The binder covered a patch of a Planctomycetota DUF1580 domain-containing protein where helices and a short loop bring hydrophobic side chains together. Glutamates border this surface, and the target's C-terminal tail, which ends in an isoleucine, lies alongside it.

Target sequence: MLTVSPGDVLLPVPTAVEKAIGYRPHPTTCTRWTRHGVRGVKLETVVVGGRPRTTEAAVIAFVEAQTANADAPQSDI

Starting nanobody (VHH): QLQLVESGGGLVQAGGSMRLSCAASRNIYYSMVGWHRQAPGKQRELVAKIIKETPYYADSVKGRFTISRDNTKNTVYLQMNSLKVEDTAVYYCAARFPLGTQPYWGQGTQVTVSS

All structures and binding effects here were predicted by computation, and none was measured experimentally. Residues are numbered sequentially along each chain, without an antibody numbering scheme. Each candidate was made from the parent sequence, meaning the best design up to that point, and compared with it.

## Candidate 1: G100->Q

Binder G100, in CDR3, only grazed target Y23. With glutamine there, predicted affinity was higher, and the mutation was carried forward. Q100 packed against Y23, probably supplying surface that glycine could not, while binder framework residue H36 gained a hydrogen bond to the backbone of target I77.

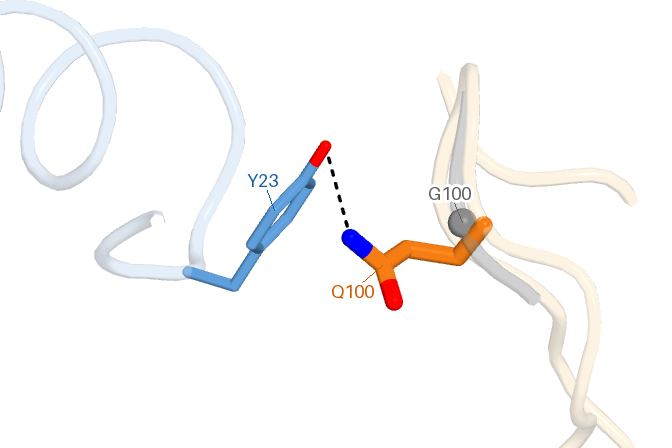
G100->Q beside target Y23, with the old residue in gray, the new side chain in orange and the target in blue. In every panel, a dashed line is a polar contact in that particular model; the text counts only contacts that most of the models share.

## Candidate 2: R26->N/Y30->K

In CDR1, R26 formed a salt bridge with target E18, and Y30 lay against target I21, I60 and E64. The double mutation was predicted to impair binding severely. No reliable pose emerged. Losing the charge pair, the aromatic packing or both could have been responsible.

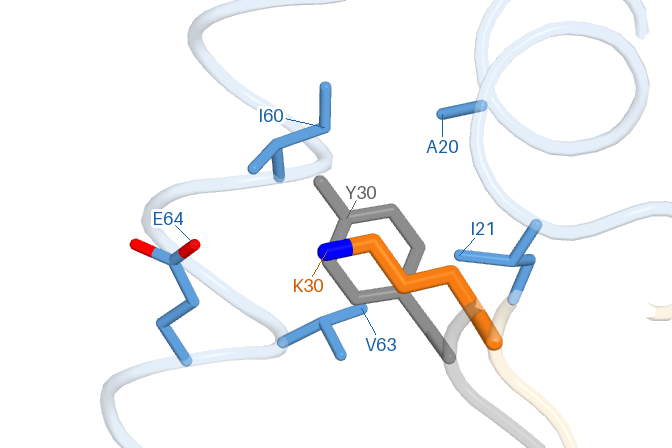
Y30->K with target A20, I21, I60, V63 and E64.

## Candidate 3: K52->N

The CDR2 lysine K52 made a salt bridge with target E64. Asparagine was expected to reduce affinity greatly, and the complex could not be modelled with confidence. A shorter, neutral side chain presumably could not replace the positive charge at this acidic site.

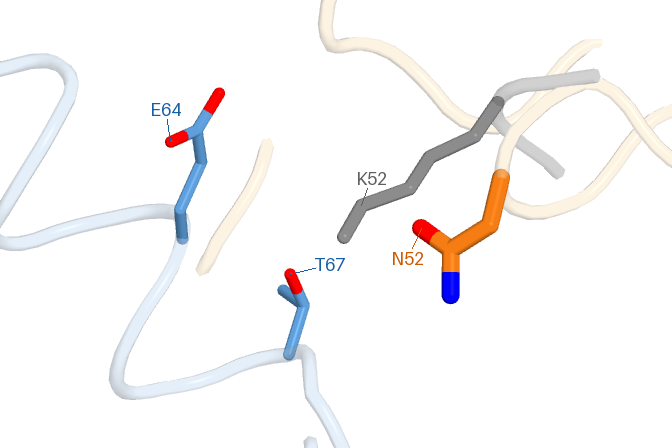
K52->N near target E64 and T67.

## Candidate 4: V33->L

V33 in CDR1 made only marginal contact with target I77. The leucine variant was predicted to bind more weakly. L33 still scarcely reached I77. Binder R96 and F97 gained packing with target I77 and I21, respectively, but binder H36 lost its packing with I77 and K52 its salt bridge to target E64. The extra bulk may have shifted neighboring residues unfavorably.

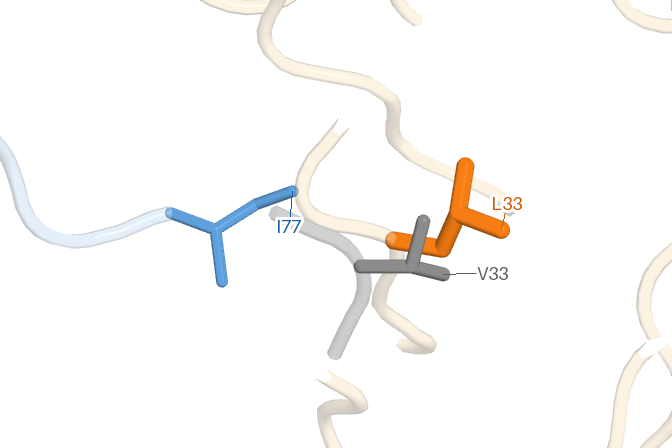
V33->L next to target I77.

## Candidate 5: K52->R/F97->Y

Binder K52 paired with target E64, while F97 in CDR3 rested on target G22 and Y23. Predicted affinity was lower after these two conservative changes. R52 kept the salt bridge, and Y97 kept the ring's contacts while adding target I21 and a hydrogen bond to the G22 backbone. These contacts did not explain the decline, and neither mutation was tried alone.

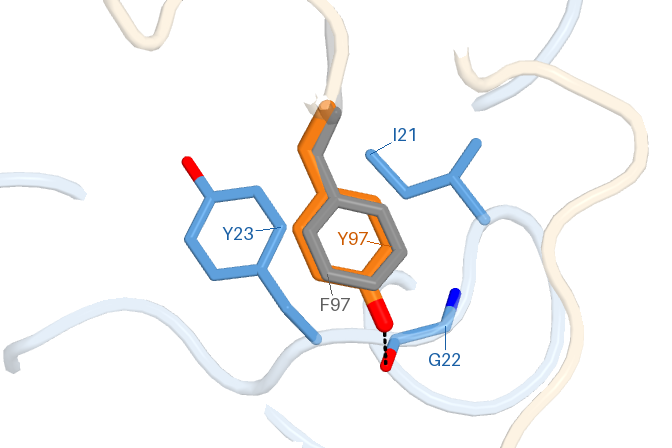
F97->Y with target I21, G22 and Y23.

## Candidate 6: Y30->N

Here binder Y30, which covered target I21, I60 and E64, was changed on its own. Asparagine was predicted to impair binding greatly, and no dependable pose was found. A small polar amide was probably a poor substitute for a broad ring against two isoleucines.

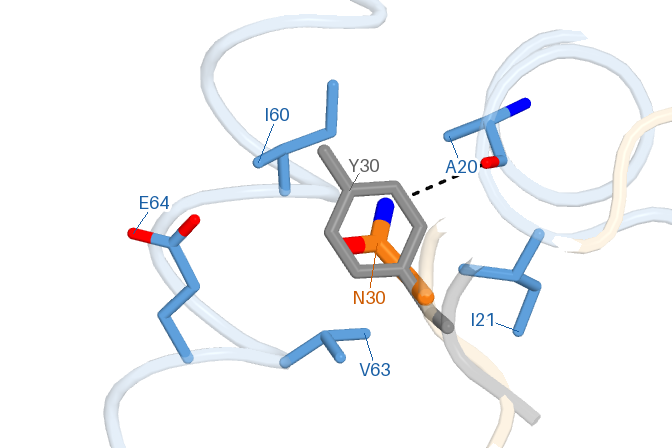
Y30->N among target A20, I21, I60, V63 and E64.

## Candidate 7: N27->L/M32->F

In the parent sequence's CDR1, N27 lightly brushed target A20, I21 and G22, and M32 contacted target I77. Together the mutations were expected to reduce affinity. The binder's placement became uncertain, so it was unclear whether one or both of the bulkier hydrophobic side chains fitted poorly.

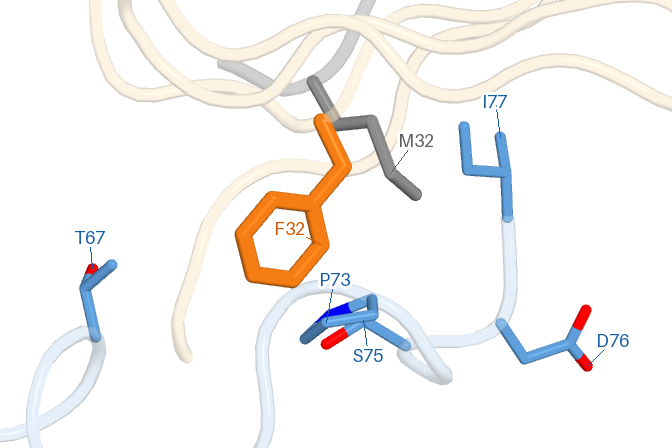
M32->F with target T67, P73, S75, D76 and I77.

## Candidate 8: F97->I

The ring of binder F97 lay over the target loop at G22 and Y23. With isoleucine, predicted affinity was far lower. There was no trustworthy pose to inspect, but glycine leaves the loop's backbone exposed, and a flat ring may cover it better than a branched aliphatic group.

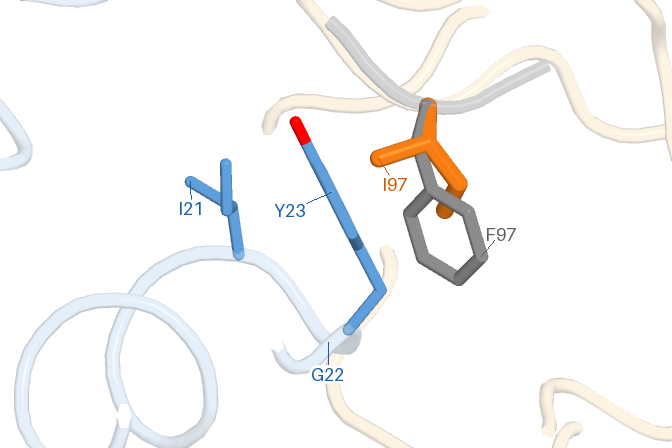
F97->I beside target I21, G22 and Y23.

## Candidate 9: L99->I

L99 in CDR3 nestled against target W33, F62 and Q66. The isoleucine variant was predicted to bind much more weakly and could not be placed reliably. Since the two residues are isomers, shape was the likely cause: isoleucine branches closer to the backbone.

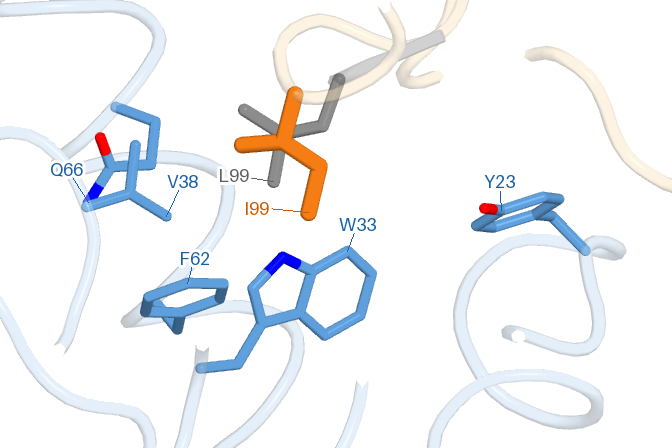
L99->I among target Y23, W33, V38, F62 and Q66.

## Candidate 10: I51->R

I51 in CDR2 had no consistent contact with the target. Arginine was expected to enhance affinity greatly, and it joined Q100 in the parent sequence. R51 formed a salt bridge with target E64 and both hydrogen-bonded to and packed against target T67. Binder K52 also gained packing with E64, although H36 lost its contacts with target I77. A second long, positive side chain at this glutamate apparently outweighed that loss.

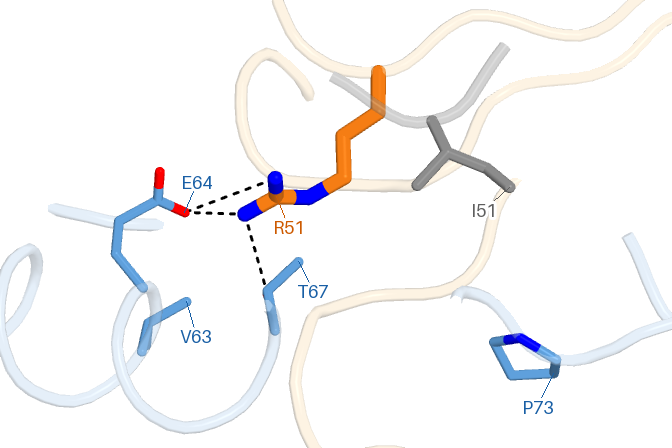
I51->R with target V63, E64, T67 and P73.

## Candidate 11: R96->H/F97->W

In CDR3, R96 leaned on target I77, and F97 on target G22 and Y23. Changing both gave a far lower predicted affinity, with no convincing bound arrangement. Histidine may have lacked the reach, or tryptophan may have been too large, but their effects could not be separated.

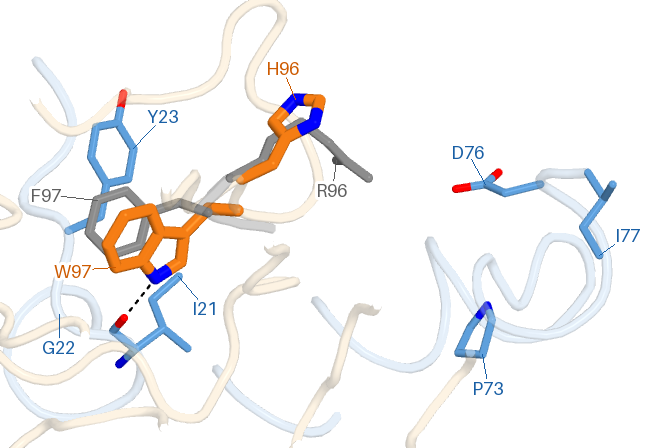
R96->H/F97->W with target I21, G22, Y23, P73, D76 and I77.

## Candidate 12: P98->N

P98 in CDR3 sat against target I21 and V63, and its backbone hydrogen-bonded to target Y23. Asparagine was predicted to impair binding sharply, leaving the pose unresolved. Proline likely provided both a nonpolar surface and the rigidity to hold that backbone bond in position.

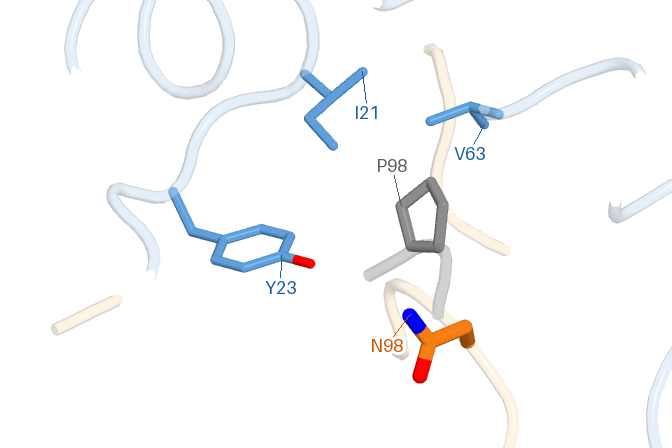
P98->N, with the variant superimposed on the parent sequence's pose, beside target I21, Y23 and V63.

## Candidate 13: Y30->W

Binder Y30, still against target I21, I60 and E64, was exchanged for a larger aromatic residue. This candidate was predicted to bind far more weakly. W30 touched the same residues, while binder H36 regained packing with target I77 and Q100 lost a hydrogen bond to target Y23. These changes did not account for so large a drop, though the site may fit tyrosine's shape closely.

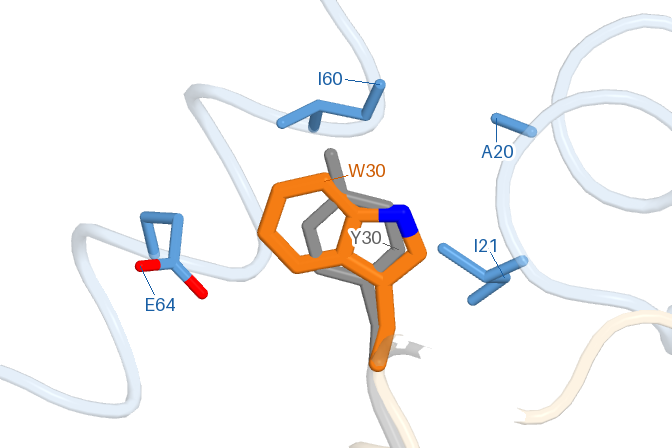
Y30->W with target A20, I21, I60 and E64.

## Candidate 14: R26->H

Binder R26 formed a salt bridge with target E18 and also touched target G22. Histidine left predicted affinity about the same, and the parent sequence was retained. H26 kept only the G22 contact, suggesting that the salt bridge contributed little. Elsewhere, binder H36 gained packing with target I77, and Q100 lost its hydrogen bond to target Y23.

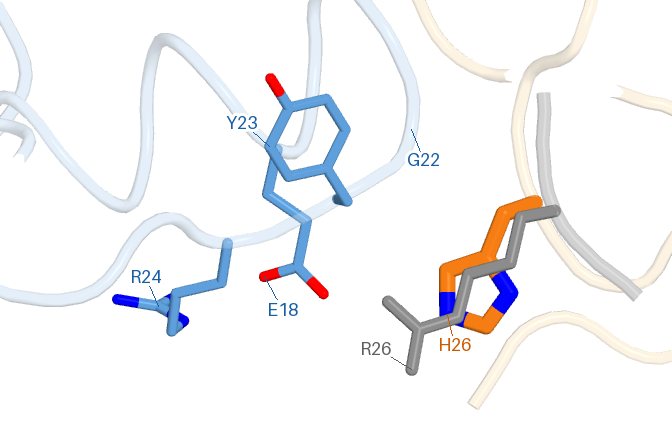
R26->H near target E18, G22, Y23 and R24.

## Candidate 15: L99->V

Binder L99, in contact with target W33, F62 and Q66, was shortened to valine. The mutation was expected to reduce affinity by a large margin. V99 retained W33 and Q66 and picked up target V38 and V63, but no longer met F62. Like isoleucine, valine branches near the backbone, so leucine's more distant branch may be what fills this site.

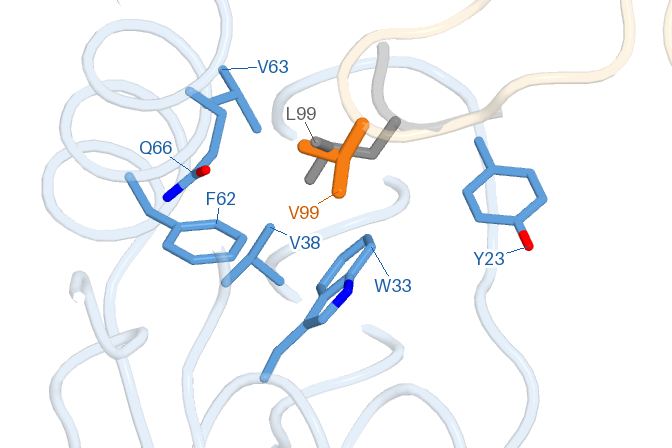
L99->V among target Y23, W33, V38, F62, V63 and Q66.

## Candidate 16: G34->A/P103->I

G34 in CDR1 and P103 in CDR3 each made only glancing contact with target I77. The pair of mutations was predicted to improve binding, and both were kept. A34 and I103 each packed against I77, while binder Q100 lost its hydrogen bond to target Y23. Fuller nonpolar enclosure of the terminal isoleucine was a plausible reason, though neither mutation could be credited individually.

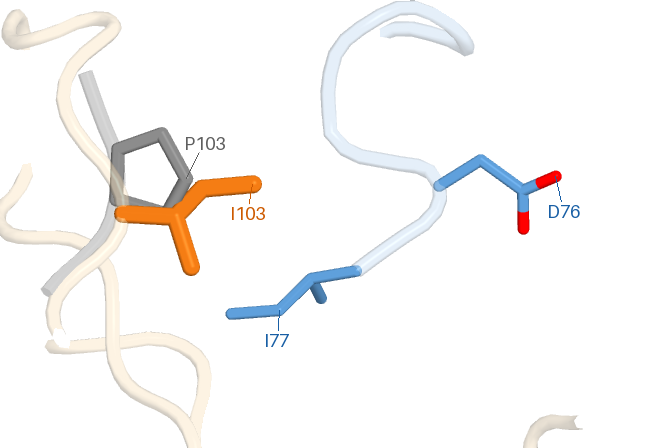
P103->I beside target D76 and I77.

## The design and its interface

The best design overall carried G34->A/I51->R/G100->Q/P103->I and was predicted to bind much more tightly than the starting nanobody, with a confidently modelled interface.

Final sequence: QLQLVESGGGLVQAGGSMRLSCAASRNIYYSMVAWHRQAPGKQRELVAKIRKETPYYADSVKGRFTISRDNTKNTVYLQMNSLKVEDTAVYYCAARFPLQTQIYWGQGTQVTVSS

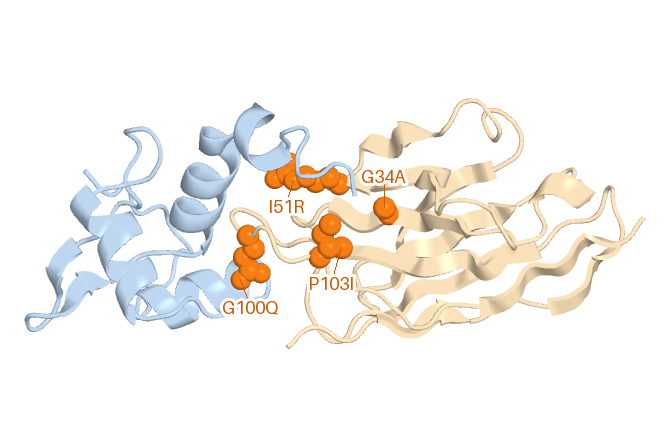
The whole final complex, with the target in pale blue, the binder in pale orange and side chains that differ from the start as orange spheres.

The predictions favored a closely fitted hydrophobic center: tyrosine at binder position 30 against target I21 and I60, phenylalanine at 97 over target G22 and Y23, proline at 98 against target I21 and V63, and leucine at 99 against target W33 and F62. Beside it, they favored long, positive side chains at binder positions 51 and 52. Both formed salt bridges with target E64 in the final model, where R51 also paired with target D71. At the margins, they favored glutamine at binder position 100 against target Y23, and the nonpolar pair A34 and I103 joining M32 around target I77. Binder position 26 tolerated histidine in place of arginine.

The predictions argued against removing the charge at binder position 52, putting asparagine at 30 or 98, or trading the ring at 97 for isoleucine. They also disfavored seemingly mild exchanges, including tryptophan at 30, leucine at 33 and isoleucine or valine at 99, which suggests that this surface needs side chains matched in shape as well as in chemistry.